# Reading an Antibody Interface, One Mutant at a Time

The target is a DUF6869 domain-containing protein from Acidovorax, and the binder is an antibody Fv with one heavy and one light variable chain. Binder residues are always marked heavy or light, and each chain is numbered sequentially. Every structure here is computed, and changes in binding are judged by how a structure prediction model scores the interface, not by experiment.

Target sequence: MTELDNLVDEWIIGQSHGGVGSEQWKSRQPLMLEVMSLPDGEPELAWQFILAVIARKPPQQVLEILSALLLEDLLTAHGPLFIGRAAQQAAACDVFKKLLGDVWLSSDDTPVWREVYAIAGVEPPFPDGWRGEASERQPLPDA

Starting design: VH: QVQLVESGGGLVKPGGSLRLSCAASGFTDISEASTWIRQAPGQGLEWVSYIGENGKYIYYADSVKGRFTISRDNAKNSLFLQMNSLRVEDTAVYYCARRDRTKPLSVWGQGTTVTVSS VL: DIQMTQSPSSLSASVGDRVTITCRASQSVGIRLNWYQQKPGKAPKLLIYAAGFLLSGVPSRFSGSGSGTDFTLTISSLQPEDFATYYCQQSGSGFVVTFGQGTRLEIK

The two are predicted to dock like this:
């Protein structure tokens, strides 16, 4: 079993038996922290991890966590690098396409955010790229 | 290892103005998004305003829109909140806060008190 | 907008008790839920992010659980220094959104 395969299998076990806060999740806390850091610091490994989890065909609740925790962070931190691959993967995999549509992205920190939802074939969950109290977008006055 | 320090609070009459400052210490990426959050006496936390890492995107809560202006000076590691047309309802402790690159709102200042009273 | 509702609004408990505080979101937020502790006269302090990850230095008696709309903060054996108000907060990448109304915990 490869190092990646072990990381994926243990992460799925930790998410599967009651999810965040369960005994299986708590007993794997160092691994959960390691995986959480991948999108920002090791984006290529995060990409491989995401695909490997999908390939295991885990329960839907695990896929939802994968999207919200890892895919969302990867696209936020490195969206331009992965958008082309995300388009190819969504065309080949309906599960990936669905997860892509479930991310919560902002136009403030994710320049490809509209492109992501177009690839997923869904409307953005926040049409102005902002979730929270509704407000007008205002450019900063010149310094 | 970032520390935030607010200043500029005080007592002001309704209709008056105050300018709050938030200075960041330590050498960190000054492009991180920053926010103002307030807390009225005995009440919960209320988001007030947000400014993006490079200052391109700015948002306000409806309760302060048109009266408050957020700004930043990245060369001085400083965040500002210009508060005009102050109301009694604006009486609160005002905190500046920012996210660590991996954690939400992990860095808060100590707060500065604004009292709006006749 | 997503509304966050905490229960209870206040409670009293003894040292050594197990305490449970709940937070309900008006729509699913996945695991995009954080917990803060605030002591009188102090700024809020992040305890837990992404529903269950403890910040470094937070005592292991604190734990978080849940996903979707229902979340729980648990203190397994209450200590005198745990007297505080606790807030849940919905957040996502790059956003600061909604806090719950708070739960005040009083030590008997």
């Amino acid at each position: 079993m490869t190092e990646l395969d072990n990381l994926v299998d243990e992460w799925i076990i930790g998410q599967s038996h009651g999810g965040v806060g369960s005994e299986q999740w708590k007993s794997r806390q160092p691994l959960m922290l390691e995986v959480m850091s991948l999108p920002d610091g090791e984006p290529e490994l995060a990409w491989q991890f995401i695909l490997a989890v999908i390939a295991r065909k885990p329960p839907q609740q695990v896929l939802e966590i994968l999207s919200a925790l890892l895919l969302e962070d990867l696209l936020t931190a490195h969206g331009p690098l992965f958008i082309g691959r995300a388009a190819q993967q969504a065309a080949a995999c309906d599960v990936f396409k669905k997860l892509l549509g479930d991310v919560w992205l902002s136009s403030d920190d994710t320049p490809v955010w509209r492109e992501v939802y177009a690839i997923a074939g869904v409307e953005p969950p926040f049409p102005d790229g902002w979730r929270g109290e509704a407000s007008e977008r205002q450019p900063l006055p010149d310094a | 290892q970032v520390q935030l320090v607010e200043s500029g609070g005080g007592l002001v009459k309704p209709g008056g103005s105050l300018r709050l400052s938030c200075a960041a210490s330590g050498f960190t990426d000054i492009s991180e998004a920053s926010t103002w959050i307030r807390q009225a006496p005995g009440q919960g936390l209320e988001w007030v305003s947000y400014i993006g890492e490079n200052g391109k995107y700015i948002y306000y809560a409806d309760s302060v829109k048109g009266r408050f202006t957020i700004s930043r000076d990245n060369a001085k590691n400083s965040l500002f909140l210009q508060m005009n047309s102050l109301r009694v309802e604006d009486t609160a402790v005002y905190y500046c806060a920012r996210r660590d690159r991996t954690k939400p709102l992990s860095v808060w200042g100590q707060g500065t008190t604004v009292t709006v009273s006749s | 907008d997503i509304q966050m509702t905490q229960s209870p609004s206040s409670l009293s408990a003894s040292v050594g008790d197990r305490v449970t505080i709940t937070c309900r979101a008006s729509q699913s937020v996945g695991i995009r839920l954080n917990w803060y502790q605030q002591k009188p006269g102090k700024a809020p302090k992040l305890l837990i992010y992404a529903a269950g990850f403890l910040l470094s230095g937070v005592p292991s008696r604190f734990s978080g659980s849940g996903s979707g709309t229902d979340f729980t903060l648990t203190i397994s054996s209450l200590q005198p220094e745990d007297f505080a108000t606790y807030y849940c907060q919905q957040s996502g990448s790059g956003f600061v959104v909604t806090f719950g109304q708070g739960t005040r915990l009083e030590i008997k």

In the starting pose, the light chain covers target helices. Light Phe53 rests among target Trp25, Met32, Leu33 and Met36, while light Arg32 forms a salt bridge with target Glu72. The heavy chain's second CDR loop lies near target Ser107 and Asp108, and heavy Arg101 pairs with target Asp40. This design is the first incumbent. A mutant replaces it only by scoring better.

## 1. Heavy Y50F; light G52S, L54I, F95Y

Problem: Heavy Tyr50 hydrogen-bonds to target Asp108, and light Phe95 lies against target Ser106 and Trp130. Light Gly52 and Leu54 make only slight contact, both near target Gln29. What do heavy Y50F and light G52S, L54I and F95Y do together?

Solution: The mutant ranks far worse, so the incumbent stays. The model settles on no pose it trusts, leaving no new contacts to read. Phenylalanine lacks the hydroxyl that heavy Tyr50 offers target Asp108, which may contribute, but the four edits cannot be separated.

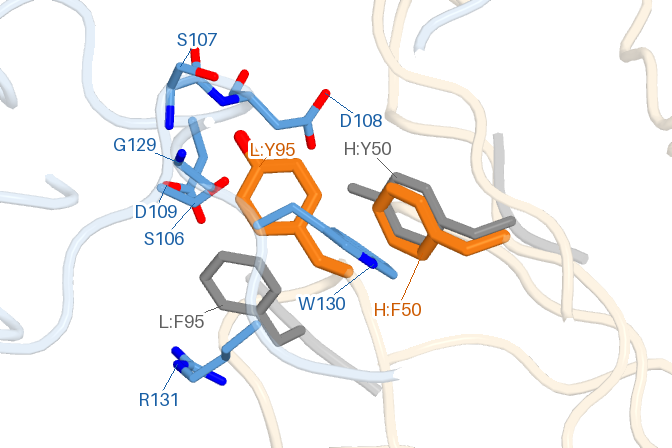
Heavy Y50F and light F95Y, laid onto the earlier design's pose, with the old side chains gray, the new ones orange and target residues including Ser106, Asp108 and Trp130 blue. In every panel, a dashed line is a polar contact in that particular model; the discussion ignores those that don't recur across predictions.

## 2. Heavy Y57S; light F53Y

Problem: Heavy Tyr57 packs against target Ser107, Asp108 and Arg137. Light Phe53 sits in its cluster of target Trp25, Met32, Leu33 and Met36. What follows from Y57S in the heavy chain and F53Y in the light?

Solution: This mutant comes out ahead in the prediction and becomes the incumbent, carrying both edits forward. Light Tyr53 keeps the whole cluster, adds target Leu69, and hydrogen-bonds to target Gln15 and Trp25. Heavy Ser57 hydrogen-bonds to target Asp108. The pose also shifts, and heavy Tyr50 now bonds to the backbone of target Ser106. A likely reason is that tyrosine keeps an aromatic ring among greasy neighbors while adding a polar group, though neither edit is tested alone.

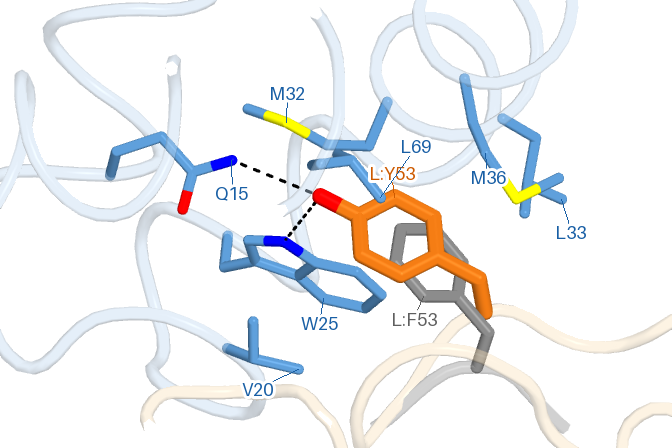
Light F53Y with target Gln15, Trp25, Met32, Leu33, Met36 and Leu69.

## 3. Heavy Y50H; light L54I, G92Q, G94K

Problem: Heavy Tyr50 hydrogen-bonds to the backbone of target Ser106. Light Leu54 grazes target Gln29 and Leu33, light Gly92 grazes Trp104, and light Gly94 lightly meets Leu105, Ser106 and Phe126. Can heavy Y50H with light L54I, G92Q and G94K improve on this?

Solution: Predicted binding is unchanged, and the incumbent stays. Light Lys94 gains a salt bridge with target Glu72, and light Gln92 packs against target Trp104. Yet heavy His50 loses its hydrogen bond, and heavy Arg99 and Lys103 each give up a target contact. Gains and losses may simply offset.

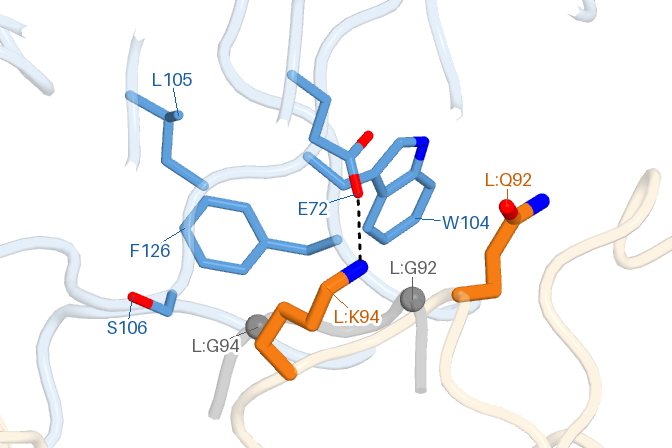
Light G94K and G92Q with target Glu72, Trp104, Leu105, Ser106 and Phe126.

## 4. Heavy K56G, I58T; light G30V, G94P

Problem: Heavy Lys56 packs on target Asp109 and bonds to it through its backbone. Heavy Ile58 and light Gly30 have no steady target contact, and light Gly94 touches lightly, as before. What do heavy K56G and I58T bring, alongside light G30V and G94P?

Solution: The mutant is superior by the score, so all four edits join the incumbent. Heavy Gly56 keeps the backbone bond to target Asp109 and adds a backbone pairing with target Gln138. Light Val30 now packs on target Glu64, Ile65 and Ala68, and light Pro94 on Leu105, Ser106 and Phe126. Nonpolar side chains where glycine had none plausibly help, but the four contributions are not isolated.

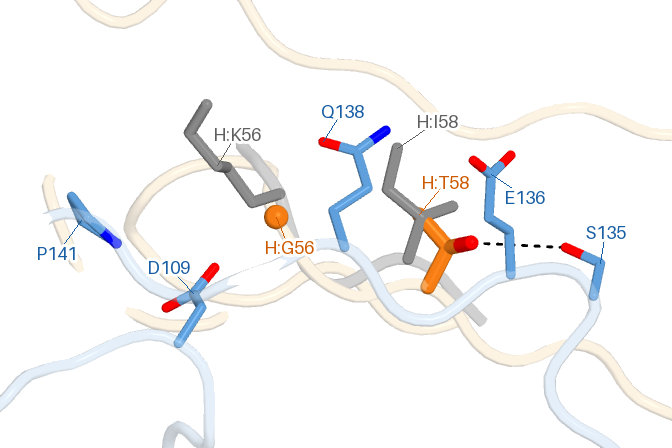
Heavy K56G and I58T with target Asp109, Ser135, Glu136, Gln138 and Pro141.

## 5. Heavy G52H, G55Y, R99L; light Y53R

Problem: Heavy Gly52 grazes target Asp109, heavy Gly55 bonds to it through its backbone, and heavy Arg99 packs on target Thr76. Light Tyr53 holds the helix cluster and bonds to target Gln15. How does the design take heavy G52H, G55Y and R99L plus light Y53R?

Solution: Far behind the incumbent, which stays. Light Arg53 keeps only target Leu33 and Met36 from the cluster. Heavy His52 gains a bond to the backbone of target Asp108, but heavy Leu99 holds nothing steadily, and the pose shifts. A charged arginine probably suits this greasy patch less well than an aromatic ring, though other edits may share the blame.

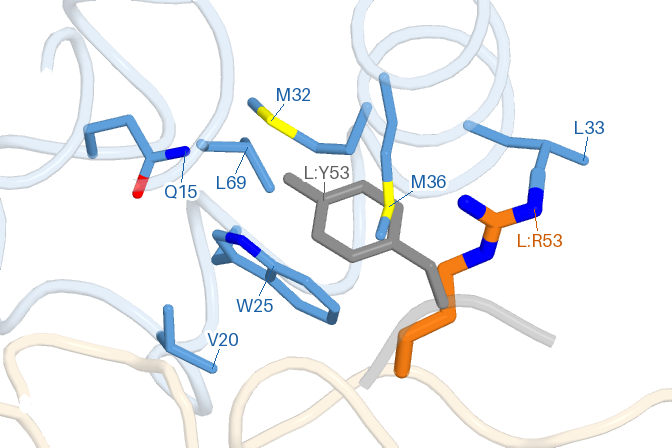
Light Y53R with target Gln15, Trp25, Met32, Leu33, Met36 and Leu69.

## 6. Heavy A33N, G55D; light R32K, Y53W

Problem: Heavy Ala33 grazes target Ser106 and Ser107, and heavy Gly55 makes its backbone bond to Asp109. Light Arg32 pairs with target Glu72, packs on Ala68 and Trp104, and bonds to the backbone of Asp102. Light Tyr53 sits as before. What if heavy A33N and G55D meet light R32K and Y53W?

Solution: The score puts this mutant far below the incumbent, which is kept. Light Trp53 retains most of the cluster but loses target Leu69 and the bond to Gln15. Light Lys32 keeps its salt bridge but not its contact with target Trp104. Heavy Asp55 lands near target Asp108, and that like charge may be part of the trouble.

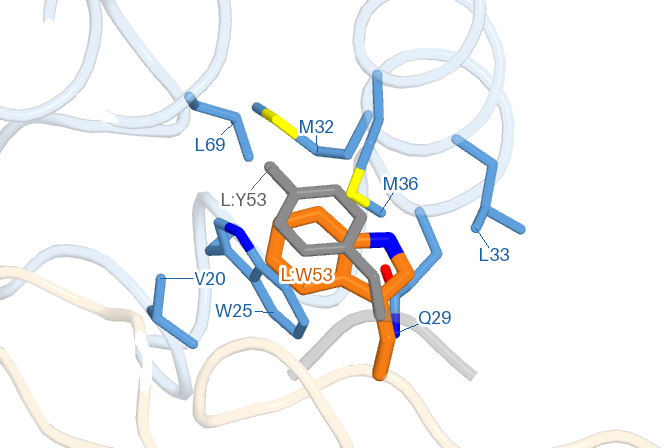
Light Y53W with target Trp25, Gln29, Met32, Leu33, Met36 and Leu69.

## 7. Light Q27I, F95H

Problem: Light Gln27 only brushes target Pro127, while light Phe95 now packs against target Asp108 and Phe126. Does anything change with light Q27I and F95H?

Solution: Hardly: the mutant ranks level with the incumbent, which stays. Light His95 hydrogen-bonds to target Asp108 and to the backbone of Phe126, and light Ile27 packs on Phe126. Polar bonds may be standing in for the phenylalanine's packing.

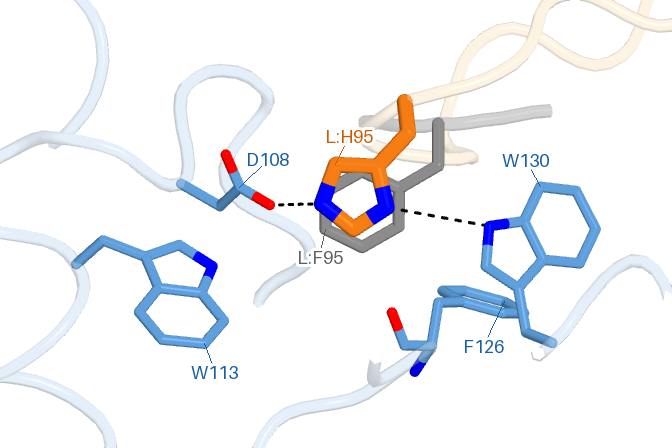
Light F95H with target Asp108, Trp113, Phe126 and Trp130.

## 8. Light G92A, V96K

Problem: Light Gly92 lightly touches target Trp104, and light Val96 packs on target Trp130. What is the effect of light G92A and V96K?

Solution: Predicted binding is unchanged, so the incumbent remains. Light Lys96 loses steady contact with the target, while light Ala92 packs on target Trp104 and light Phe95 gains Ser107. The new contacts may make up for the lost one.

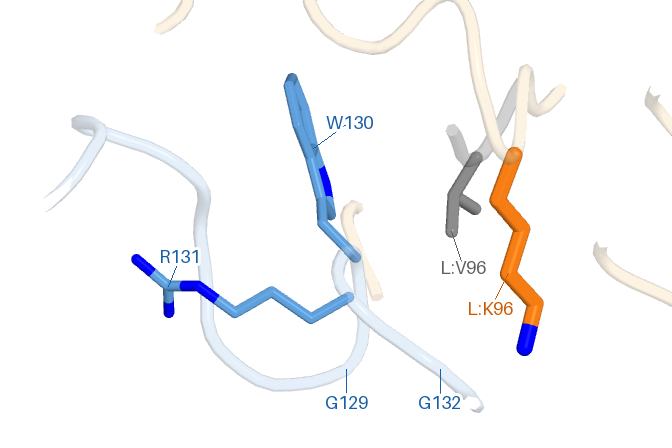
Light V96K with target Gly129, Trp130, Arg131 and Gly132.

## 9. Heavy A33D, Y59N

Problem: Heavy Ala33 touches target Ser106 and Ser107 only slightly. Heavy Tyr59 hydrogen-bonds to target Asp108 and Arg137. Can the design absorb heavy A33D and Y59N?

Solution: In the prediction it can, ranking about equal to the incumbent, which is retained. Heavy Asn59 merely grazes target Gly129, the pose shifts, and heavy Glu53 and Asn54 each lose a bond to Asp109. The contacts do not explain why so much loss costs so little.

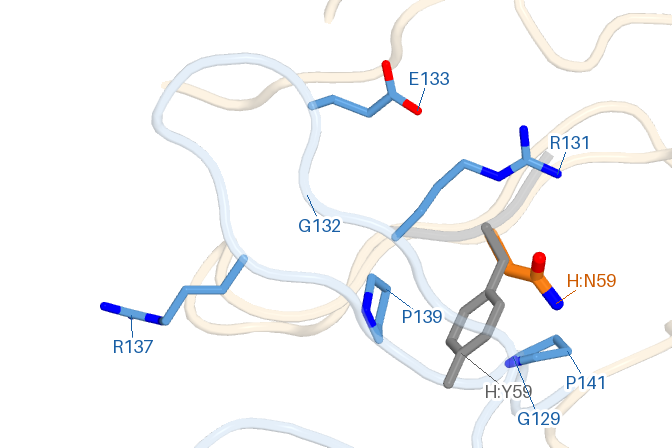
Heavy Y59N with target Gly129, Arg131, Glu133, Arg137 and Pro141.

## 10. Heavy R99K; light V29F, Y53R, G92A

Problem: Heavy Arg99 packs on target Thr76, light Val29 has no steady contact, light Gly92 grazes Trp104, and light Tyr53 fills its usual place. What happens with heavy R99K and light V29F, Y53R and G92A?

Solution: Predicted binding is greatly reduced, and the incumbent stays. Light Arg53 keeps only target Met36 from the cluster, bonding instead to Ser37. Light Tyr49 loses its contacts with target Met36 and Asp73, although heavy Lys99 gains a bond to Ser106. Again, a charged side chain seems a poor stand-in for an aromatic one here, with the other edits as possible accomplices.

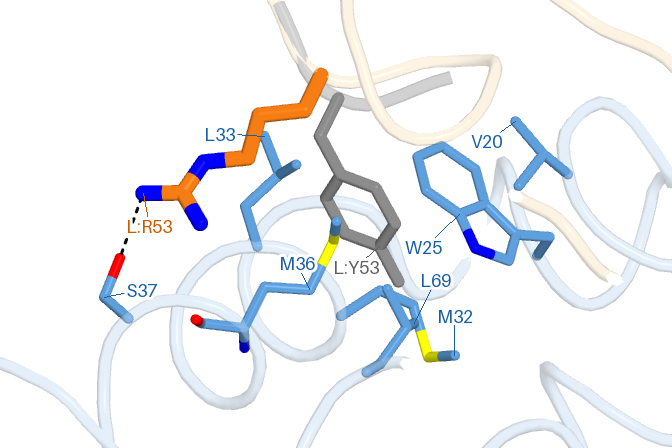
Light Y53R with target Trp25, Met32, Leu33, Met36, Ser37 and Leu69.

## 11. Heavy E53K, N54S, S57N, R101K

Problem: Heavy Glu53 packs on target Ser107 and Thr110, and both it and heavy Asn54 bond to Asp109. Heavy Ser57 bonds to target Asp108, and heavy Arg101 pairs with Asp40. What if heavy E53K, N54S, S57N and R101K arrive together?

Solution: The mutant scores about the same, leaving the incumbent in place. Heavy Lys53 and Ser54 keep backbone bonds to target Asp109, and heavy Asn57 keeps its bond to Asp108. Heavy Lys101 still packs on target Asp40 without the salt bridge. All four replacements are polar or charged, which may be why this polar stretch tolerates them.

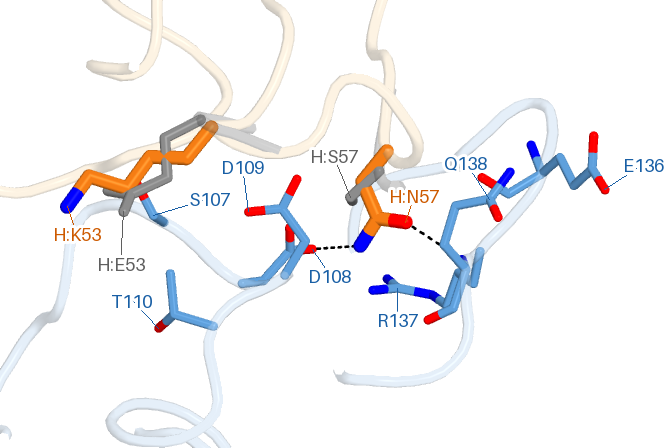
Heavy S57N and E53K with target Ser107, Asp108, Asp109, Thr110 and Arg137.

## 12. Light G92Y, P94A

Problem: Light Gly92 skims target Trp104, and light Pro94 packs on target Leu105, Ser106 and Phe126. Where do light G92Y and P94A lead?

Solution: To a tie in the prediction, and the incumbent holds. Light Tyr92 packs on target Trp104 and Phe126, while light Ala94 keeps only Ser106. Light Tyr53 also loses its bond to target Gln15. The added aromatic contact may balance these losses.

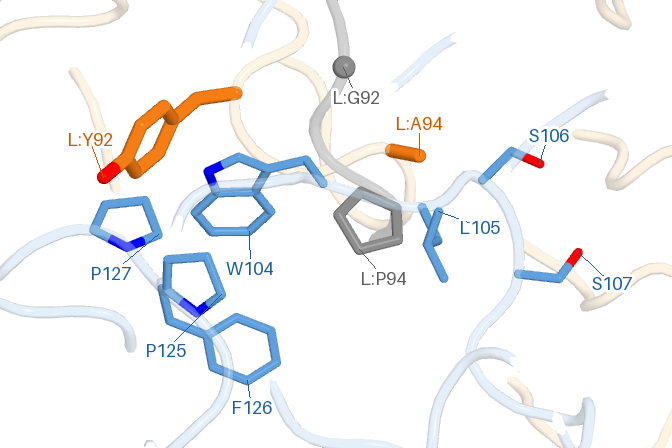
Light P94A and G92Y with target Trp104, Leu105, Ser106 and Phe126.

## 13. Light V29D, Y49Q, Y53N, F95L

Problem: Light Tyr49 packs on target Met36 and bonds to Asp73. Light Tyr53 and Phe95 hold their established contacts, and light Val29 has none that is steady. How does the interface respond to light V29D, Y49Q, Y53N and F95L?

Solution: The mutant is far inferior by the score, and the incumbent stays. No trustworthy pose emerges, so new contacts cannot be described. Three aromatic side chains disappear at once, a plausible cause, but the edits are not separated.

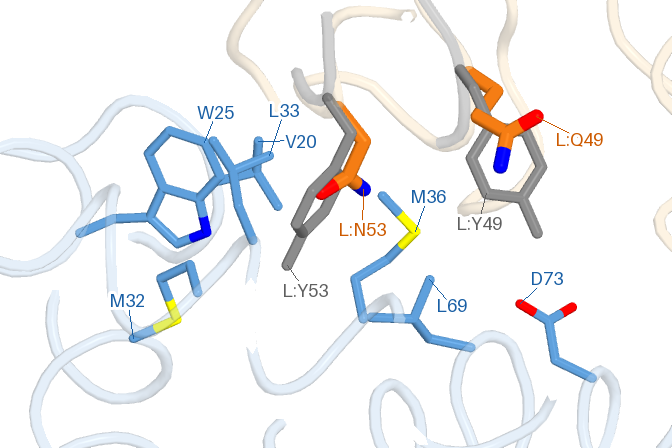
Light Y53N and Y49Q, laid onto the earlier design's pose, with target Trp25, Met32, Leu33, Met36 and Asp73.

## 14. Light G92I, V96E

Problem: Light Gly92 still barely meets target Trp104, and light Val96 packs on Trp130. What do light G92I and V96E change?

Solution: Little overall: predicted binding is level with the incumbent, which remains. Light Ile92 packs on target Trp104, whereas light Glu96 only skims Pro127 and Trp130. Light Tyr49 and Tyr53 lose their bonds to target Asp73 and Gln15. Better packing at light 92 may offset this.

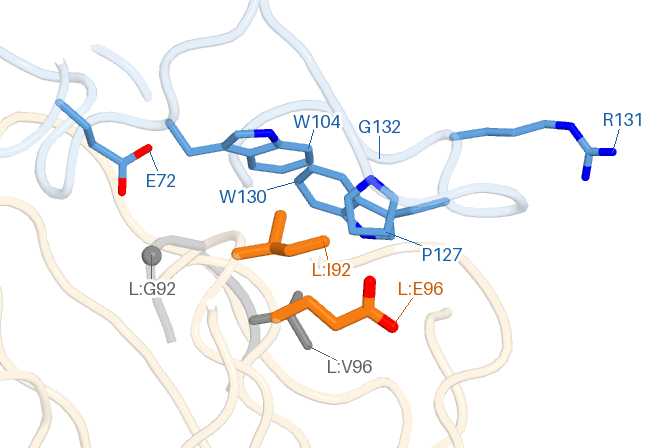
Light V96E and G92I with target Glu72, Trp104, Pro127 and Trp130.

## 15. Heavy G56Y; light I31D, R32T, F95Y

Problem: Heavy Gly56 bonds through its backbone to target Asp109 and Gln138. Light Ile31 packs on target Ile65, Ala68 and Leu69, light Arg32 pairs with Glu72, and light Phe95 packs on Asp108 and Phe126. What becomes of heavy G56Y with light I31D, R32T and F95Y?

Solution: The mutant ranks far worse, and the incumbent is kept. Heavy Tyr56 loses both backbone links, light Asp31 barely meets the helices, and light Thr32 has no steady contact. Light Tyr95 does bond to target Ser106. Losing the positive charge opposite target Glu72 is a likely contributor, but not a proven one.

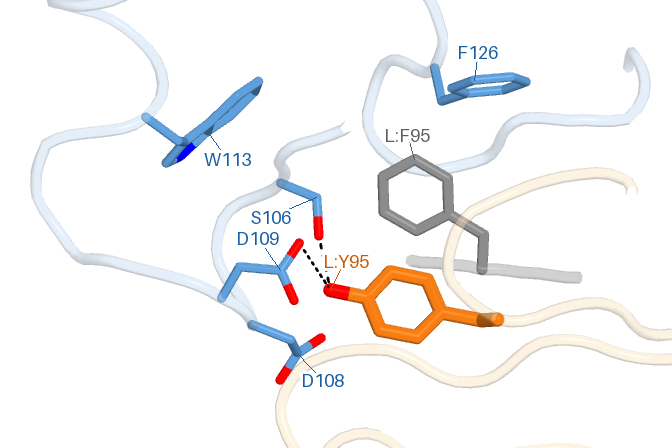
Light F95Y with target Ser106, Asp108, Asp109, Trp113 and Phe126.

## The best design and what this target wants

The overall best is the incumbent set by mutant 4. It carries heavy K56G, Y57S and I58T with light G30V, F53Y and G94P, and is predicted to be far better than the start.

Final design: VH: QVQLVESGGGLVKPGGSLRLSCAASGFTDISEASTWIRQAPGQGLEWVSYIGENGGSTYYADSVKGRFTISRDNAKNSLFLQMNSLRVEDTAVYYCARRDRTKPLSVWGQGTTVTVSS VL: DIQMTQSPSSLSASVGDRVTITCRASQSVVIRLNWYQQKPGKAPKLLIYAAGYLLSGVPSRFSGSGSGTDFTLTISSLQPEDFATYYCQQSGSPFVVTFGQGTRLEIK

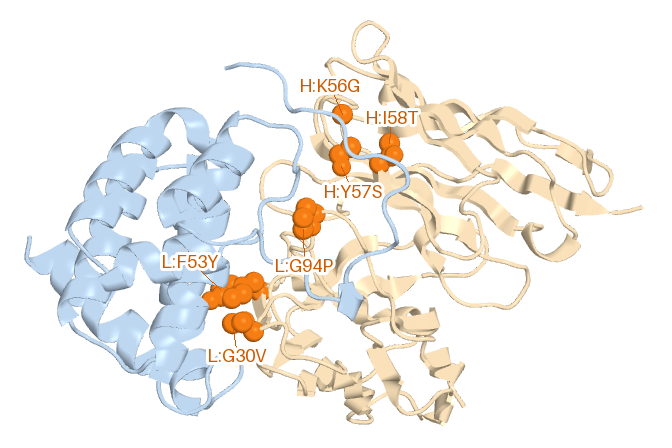
The whole final complex, with the target pale blue, the binder pale orange and the side chains that differ from the start shown as orange spheres.

The predictions favor an aromatic side chain at light 53, against target Trp25, Met32, Leu33 and Met36. Tyrosine is the best seen; arginine, tryptophan and asparagine appear only in mutants that fall far behind, always with other edits. Nearby, nonpolar residues at light 30 and 31 suit target Ile65 and Ala68, and arginine at light 32 suits Glu72.

In the heavy chain, positions 53 to 57 work largely through backbone and polar bonds to target Asp108 and Asp109. Small or polar residues fit there, with glycine at 55 and 56 the safer choice, since bulkier or acidic replacements occur only in poor mutants. Light 92, 94 and 96 look forgiving. At light 95, phenylalanine and histidine score alike, while tyrosine and leucine appear only in failing combinations.

What to avoid, with the doubt that combined edits leave, is charge at light 53, acid at heavy 55 near target Asp108, and loss of the positive charge at light 32.